Interviewer: The target is a DUF1858 domain-containing protein: MTTAQITKDTKLREVLERWPETAEVLARFFGEGCFTCPGAMIETIEFAATMHSLPVEKLLEELNAAIKQPGQSE

The starting nanobody is: QVQLQESGGGLVQAGGSLRLSCAASGSDSPPFLWGWYRQAPGKQRELVAVIVRDYPLYADSVKGRFTISRDNAKNTVYLQMDSLRPEDTAVYYCNALWISDYAYAYWGQGTQVTVSS

A model of the two together, with the target as the first chain:
Amino acid sequence: MTTAQITKDTKLREVLERWPETAEVLARFFGEGCFTCPGAMIETIEFAATMHSLPVEKLLEELNAAIKQPGQSE
Amino acid sequence: QVQLQESGGGLVQAGGSLRLSCAASGSDSPPFLWGWYRQAPGKQRELVAVIVRDYPLYADSVKGRFTISRDNAKNTVYLQMDSLRPEDTAVYYCNALWISDYAYAYWGQGTQVTVSS
Repeated sequence: MTTAQITKDTKLREVLERWPETAEVLARFFGEGCFTCPGAMIETIEFAATMHSLPVEKLLEELNAAIKQPGQSE
Repeated sequence: QVQLQESGGGLVQAGGSLRLSCAASGSDSPPFLWGWYRQAPGKQRELVAVIVRDYPLYADSVKGRFTISRDNAKNTVYLQMDSLRPEDTAVYYCNALWISDYAYAYWGQGTQVTVSS
């Protein structure tokens, strides 16, 4: 929790709006079609991961790891 | 109603270049993200590139050869394709997604890219 800014309740759109570098992680877990479905973008990480039978904890771990390197922007 | 129109496809020899464009009409605002996808005959559609704001993501097969960019003033996305290979032969589709109070997405009709050896 001390470093996590992305939680199971965070929406996919918020993740991409705030940290567009996470797009690579999302594509790996959800597949290439994740950017074409508007319904998925308004859902929470937990809901979207559950609907795709994905490991929520692993996804959150990788998303938060991706934003620990904010040197590309502020 | 939003419509997406691709252009710039055609026939090119291997090693050549093409620049694809996709313009959105029927919306006063730029989309949240744009994407380029392609489908070769008998194959599943696959991701080529996505741009979220100004942050691009590429499929491994096109990294270093293709560049996605956008022009919000023209409501247009581009795909610069360099060092083309016969394996890049496909119909290329643009896709765009808007998010405001709700989300919606549209697909273009596709443009053919053919790379001869």

Designer: All the structures and binding effects here are computed predictions, not measurements.

Interviewer: Numbering sequentially along each chain, predict which way the binder replacements Ile99Leu and Tyr102Asp shift affinity.

Designer: Upward; affinity likely rises. In CDR3, Ile99 lies against the target's Arg13 and Met41, and Leu99 adds Glu17, perhaps because branching farther from the backbone improves its reach. Tyr102 has no lasting contact, while Asp102 grazes the target's Arg13 and Ile42. Neither replacement earns the credit alone, and both enter the working design.

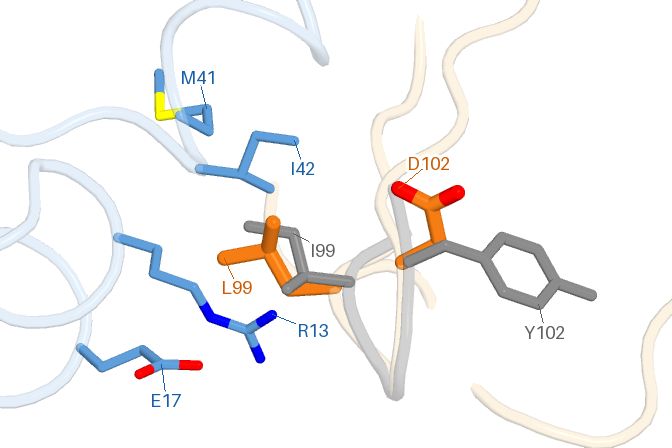
Ile99Leu and Tyr102Asp near the target's Arg13, Glu17, Met41 and Ile42, with old side chains gray, new ones orange and target residues blue. Only one of the repeated predictions is pictured each time, with dashes for its possible hydrogen bonds; the text goes by what most predictions agree on, which may be fewer bonds.

Interviewer: What happens to binding if we go with Leu97Ala?

Designer: Predicted binding gets weaker. Leu97 in CDR3 rests on the target's Pro38 and Met41, whereas alanine keeps no stable contact. A methyl group is probably too short to cover that nonpolar patch, so leucine stays.

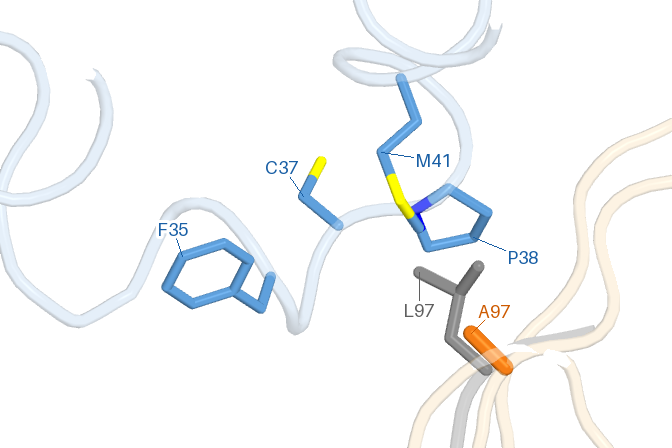
Leu97Ala beside the target's Phe35, Pro38 and Met41.

Interviewer: With Ser100Asp, would the binder hold the target more firmly?

Designer: Yes, more firmly, the prediction says. Both residues hydrogen-bond to the target's Arg13 through the CDR3 backbone, and no salt bridge appears, so the contacts don't explain the gain. Asp100 joins the working design.

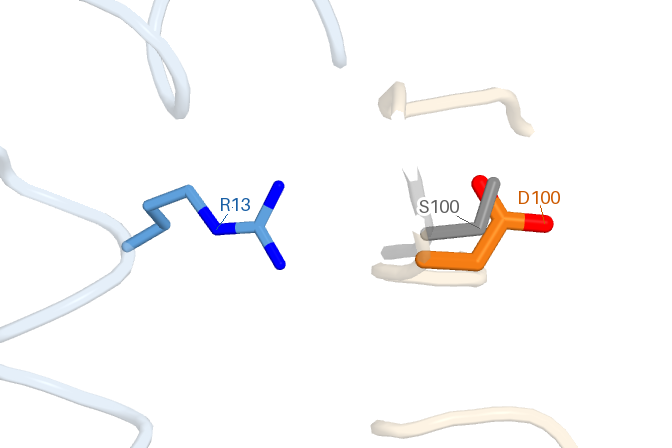
Ser100Asp beside the target's Arg13.

Interviewer: Which way do Val52Ile and Pro56Leu move affinity?

Designer: Upward, by prediction. In CDR2, Val52 touches the target's Leu16 and Pro20, while Ile52 keeps only Pro20. Position 56 makes no lasting contact either way. Nearby, though, the binder's Leu47 picks up the target's Phe35, Arg53 meets its Pro20, and Tyr55 reaches its Ala23. The loop may settle better, though I can't say which replacement is responsible. Both are carried forward.

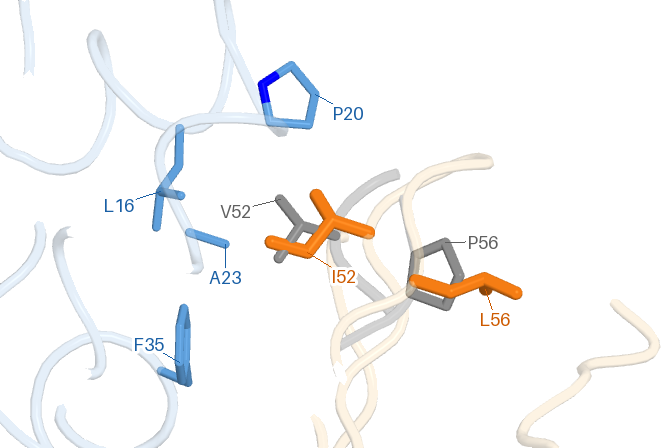
Val52Ile and Pro56Leu with the target's Leu16, Pro20, Ala23 and Phe35.

Interviewer: What if we go with Tyr55Leu and Tyr104Glu?

Designer: Predicted binding gets much weaker. Tyr55 in CDR2 normally covers the target's Pro20, Glu21 and Ala23, while Tyr104 in CDR3 only brushes its Pro38. The variant has no reliable bound arrangement, so I can't describe new contacts. Losing the more engaged ring is a plausible cause, but an unproven one. Both tyrosines stay.

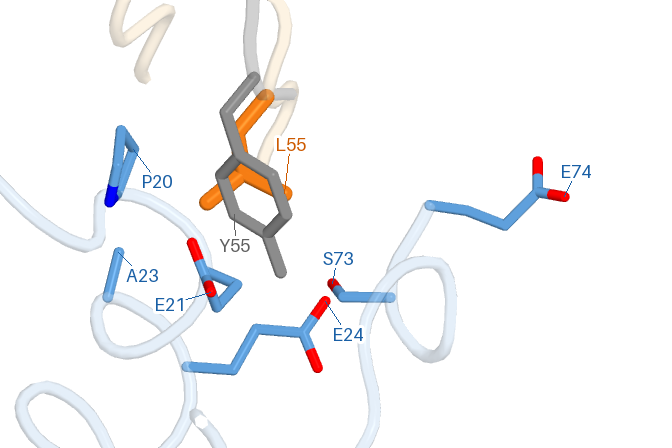
Tyr55Leu near the target's Pro20, Glu21, Ala23 and Glu24.

Interviewer: Would Asp100Gly give a firmer hold?

Designer: No, the modelled hold is about as firm as before. Glycine keeps the backbone hydrogen bond to the target's Arg13, which needs no side chain. That argues against aspartate's charge being essential. The working design keeps Asp100.

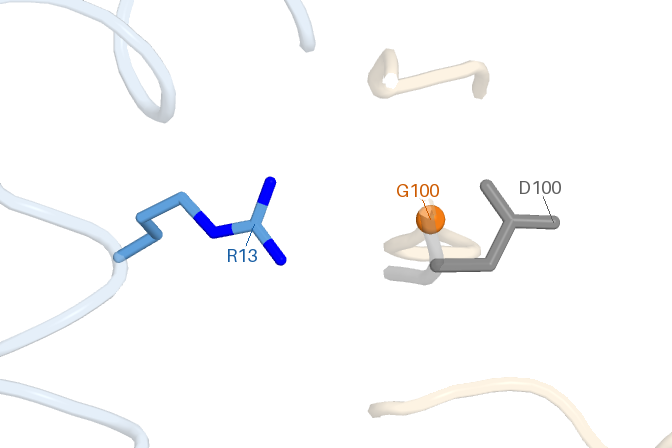
Asp100Gly beside the target's Arg13.

Interviewer: Predict the direction for Leu57Ile.

Designer: Downward; affinity likely drops. Either residue at this CDR2 position touches the target's Ala23, Glu24 and Phe35, but with isoleucine the binder's Arg53 loses the target's Pro20. Branching next to the backbone may nudge the loop out of place. Leu57 remains.

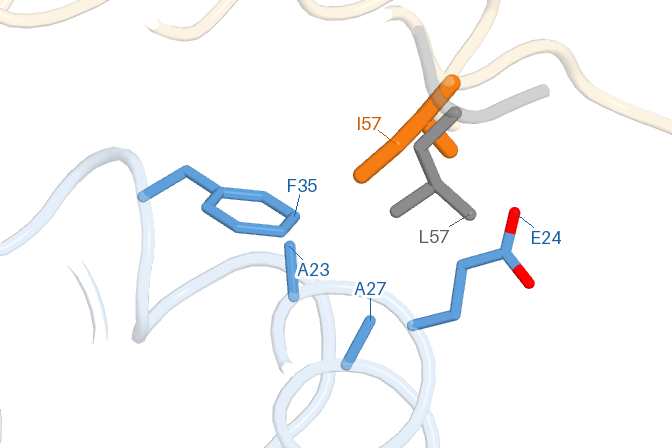
Leu57Ile with the target's Ala23, Glu24, Ala27 and Phe35.

Interviewer: What happens with Leu97Val and Ala105Trp?

Designer: Binding is expected to weaken greatly. Leu97 sits against the target's Met41, whereas valine only skims Met41 and Phe35. Trp105, also in CDR3, touches the target's Pro38 just as alanine does, and the binder's Asn95 loses the target's Thr36. Shortening position 97 may hurt, as it does with alanine, and tryptophan may crowd the loop. Neither is kept.

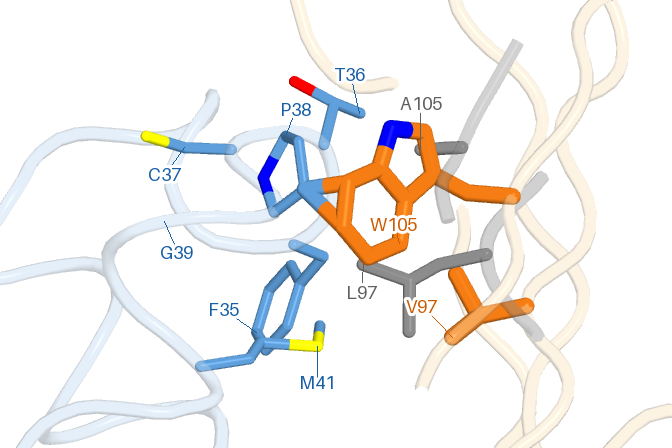
Leu97Val and Ala105Trp near the target's Phe35, Thr36, Pro38 and Met41.

Interviewer: Would the binder hold on more firmly with Tyr55Phe and Leu57Ile?

Designer: No, less firmly, by prediction. Phe55 keeps the target's Pro20 and Glu21 but loses Ala23. Ile57 retains leucine's partners, and the binder's Ile52 gains the target's Phe35. Leu57Ile is already unfavorable alone, so I can't blame the missing hydroxyl. The working design is unchanged.

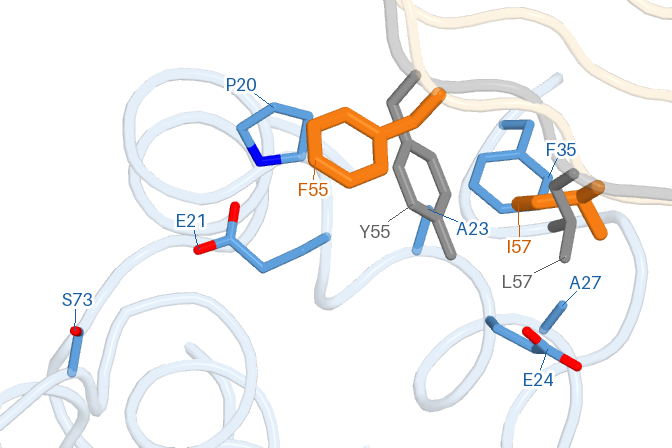
Tyr55Phe and Leu57Ile with the target's Pro20, Glu21, Ala23, Glu24 and Phe35.

Interviewer: Which way does affinity shift with Tyr55Ile and Leu99Ile?

Designer: Sharply downward, most likely. Ile55 reaches the target's Pro20 and Glu21 but not Ala23. Ile99 keeps the target's Arg13 while giving up Glu17 and Met41. Although the binder's Ile52 gains the target's Phe35, two loops lose coverage, and either could account for the drop. Both replacements are discarded.

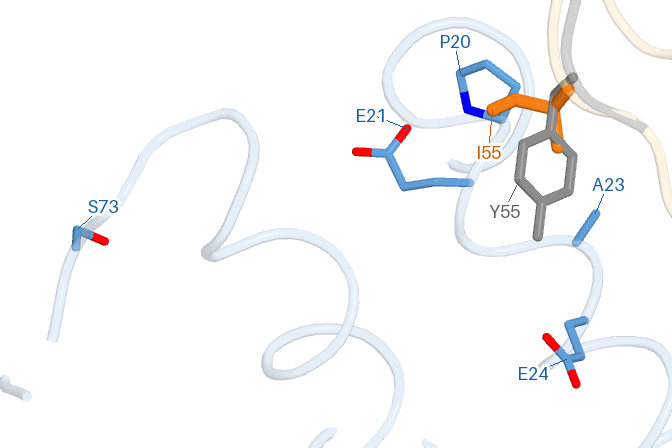
Tyr55Ile near the target's Pro20, Glu21 and Ala23.

Interviewer: And if we go with Leu33Lys and Tyr55His?

Designer: Modelled binding gets far weaker. Leu33 in CDR1 leans on the target's Phe35; lysine keeps that contact and adds a hydrogen bond to its backbone. The binder's Ile52 also reaches that phenylalanine, but His55 loses the target's Ala23, retaining Pro20 and Glu21. Burying lysine's charge could cost more than the bond repays, or histidine could be too small and polar. Neither goes forward.

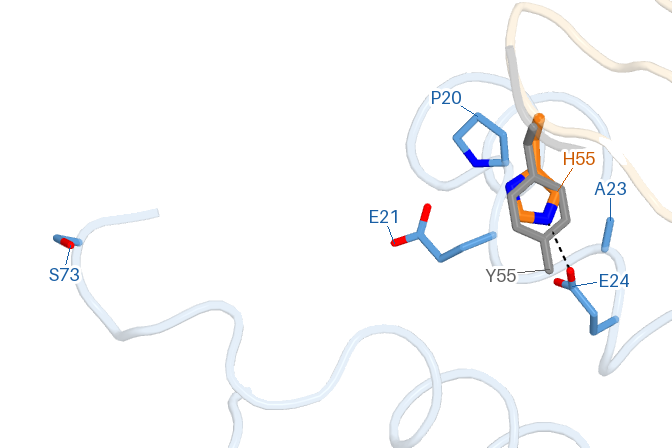
Tyr55His near the target's Pro20, Glu21 and Ala23.

Interviewer: Would Val50Tyr tighten the hold?

Designer: No, the computed hold is much looser. Val50 in CDR2 touches the target's Phe35. Tyrosine adds the target's Ala23, and the binder's Tyr37 gains a hydrogen bond to the backbone of the target's Glu32. However, the binder's Leu47 and Leu57 both lose Phe35, suggesting that the large ring displaces well-fitted neighbors. Valine stays.

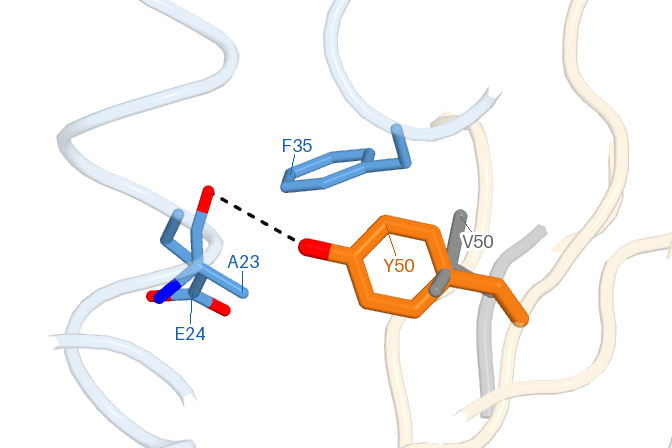
Val50Tyr with the target's Ala23, Glu24 and Phe35.

Interviewer: Predict the direction for Arg53Met and Leu99Ala.

Designer: Downward; affinity likely drops a long way. Arg53 in CDR2 hydrogen-bonds to the backbone of the target's Glu17 and lies on Pro20, whereas methionine merely rests against Glu17. Ala99 loses the target's Glu17 and Met41, keeping Arg13 and taking over the backbone hydrogen bond from the binder's Asp100. The binder's Tyr55 also loses the target's Ala23, while its Phe32 and Ile52 gain contacts that apparently don't compensate. Either replacement could be responsible, and neither is adopted.

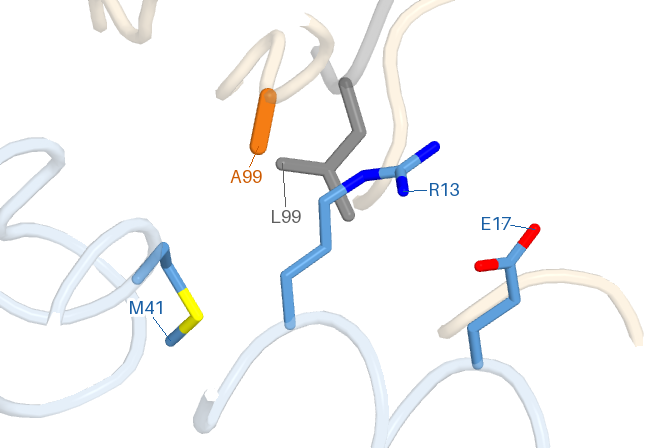
Leu99Ala with the target's Arg13, Glu17 and Met41.

Interviewer: What do Asn95Ile and Leu99Gly do to binding?

Designer: It becomes far weaker in the prediction. Ile95 in CDR3 touches the target's Thr36, as asparagine does. Gly99 hardly reaches the target's Arg13 and Glu17 and loses Met41, while the binder's Ala103 and Ala105 leave the target's Pro38. Despite new hydrogen bonds from the binder's Tyr37 and Tyr55, CDR3 seems less well seated, possibly because glycine removes bulk and adds flexibility. Ile95 may contribute too. The working design takes neither.

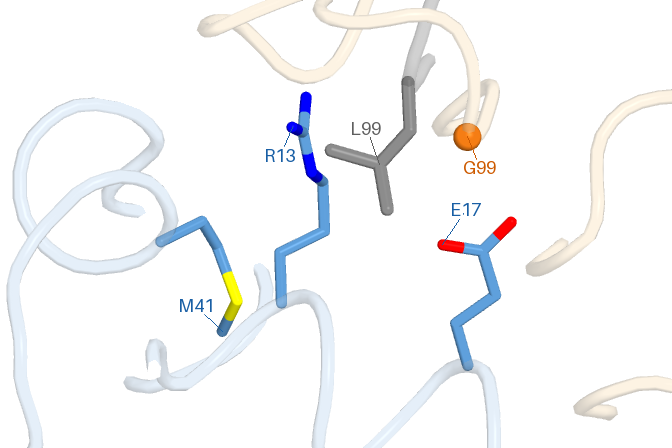
Leu99Gly with the target's Arg13, Glu17 and Met41.

Interviewer: Would the binder grip more firmly with Tyr55Ser and Leu57Arg?

Designer: No, far less firmly, by prediction, and no dependable bound structure emerges. The original pair covers the target's Pro20, Glu21, Ala23, Glu24 and Phe35. A small polar residue and a long charged one probably suit its nonpolar parts poorly, despite the glutamates. Tyr55 and Leu57 remain.

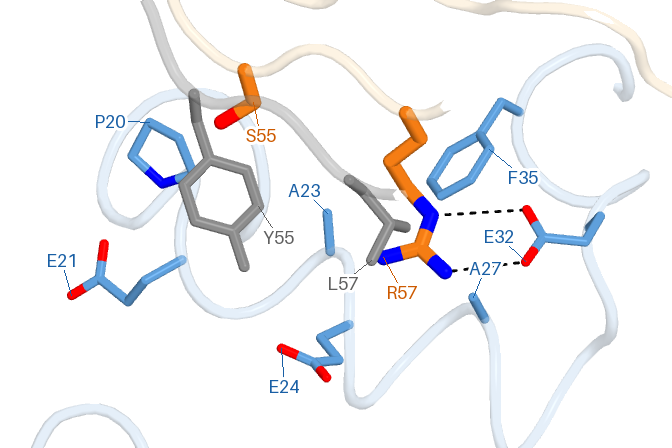
Tyr55Ser and Leu57Arg near the target's Pro20, Glu21, Ala23, Glu24 and Phe35.

Interviewer: Which way does Asp100Lys shift affinity?

Designer: Neither way; affinity is likely about unchanged. The backbone hydrogen bond to the target's Arg13 survives the charge reversal. With glycine and lysine both matching aspartate, charge seems unimportant here, and serine's poorer showing remains unexplained. Asp100 stays.

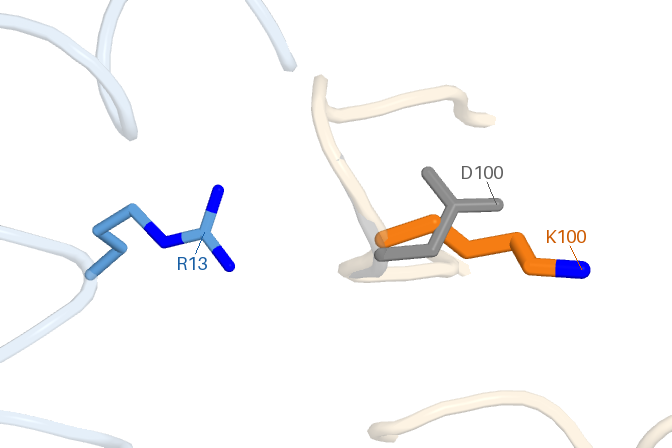
Asp100Lys beside the target's Arg13.

Interviewer: Which design comes out best overall?

Designer: The one carrying Val52Ile, Pro56Leu, Ile99Leu, Ser100Asp and Tyr102Asp. It is predicted to bind far better than the starting nanobody, with a confidently modelled interface.

Its sequence is: QVQLQESGGGLVQAGGSLRLSCAASGSDSPPFLWGWYRQAPGKQRELVAVIIRDYLLYADSVKGRFTISRDNAKNTVYLQMDSLRPEDTAVYYCNALWLDDDAYAYWGQGTQVTVSS

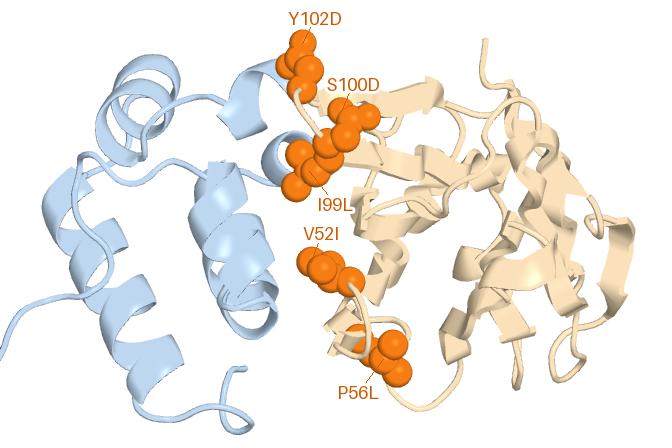
The whole final complex, with the target pale blue, the binder pale orange and side chains that differ from the start as orange spheres.

Interviewer: What does this target want from a binder?

Designer: The predictions favor closely fitted nonpolar side chains. The binder's Leu33, Leu47, Val50 and Leu57 surround the target's Phe35, and Leu97 and Leu99 cover its Met41. Single replacements give the clearest evidence, supporting a small residue at 50, leucine over isoleucine at 57, and leucine over alanine at 97.

Combined replacements suggest keeping leucine at 99, tyrosine at 55 across the target's Pro20, Glu21 and Ala23, and arginine at 53 for the backbone of its Glu17. Binder position 100 bonds through its backbone and tolerates aspartate, glycine or lysine. The framework's Arg45 and Lys63 form modelled salt bridges with the target's Glu32 and Glu74, respectively, though no variant tests them.

The predictions discourage crowding the target's Phe35, shortening the binder's CDR3 leucines, or giving up Tyr55, although that tyrosine is never replaced alone. An extra contact or hydrogen bond seems to offer little when the surrounding fit suffers.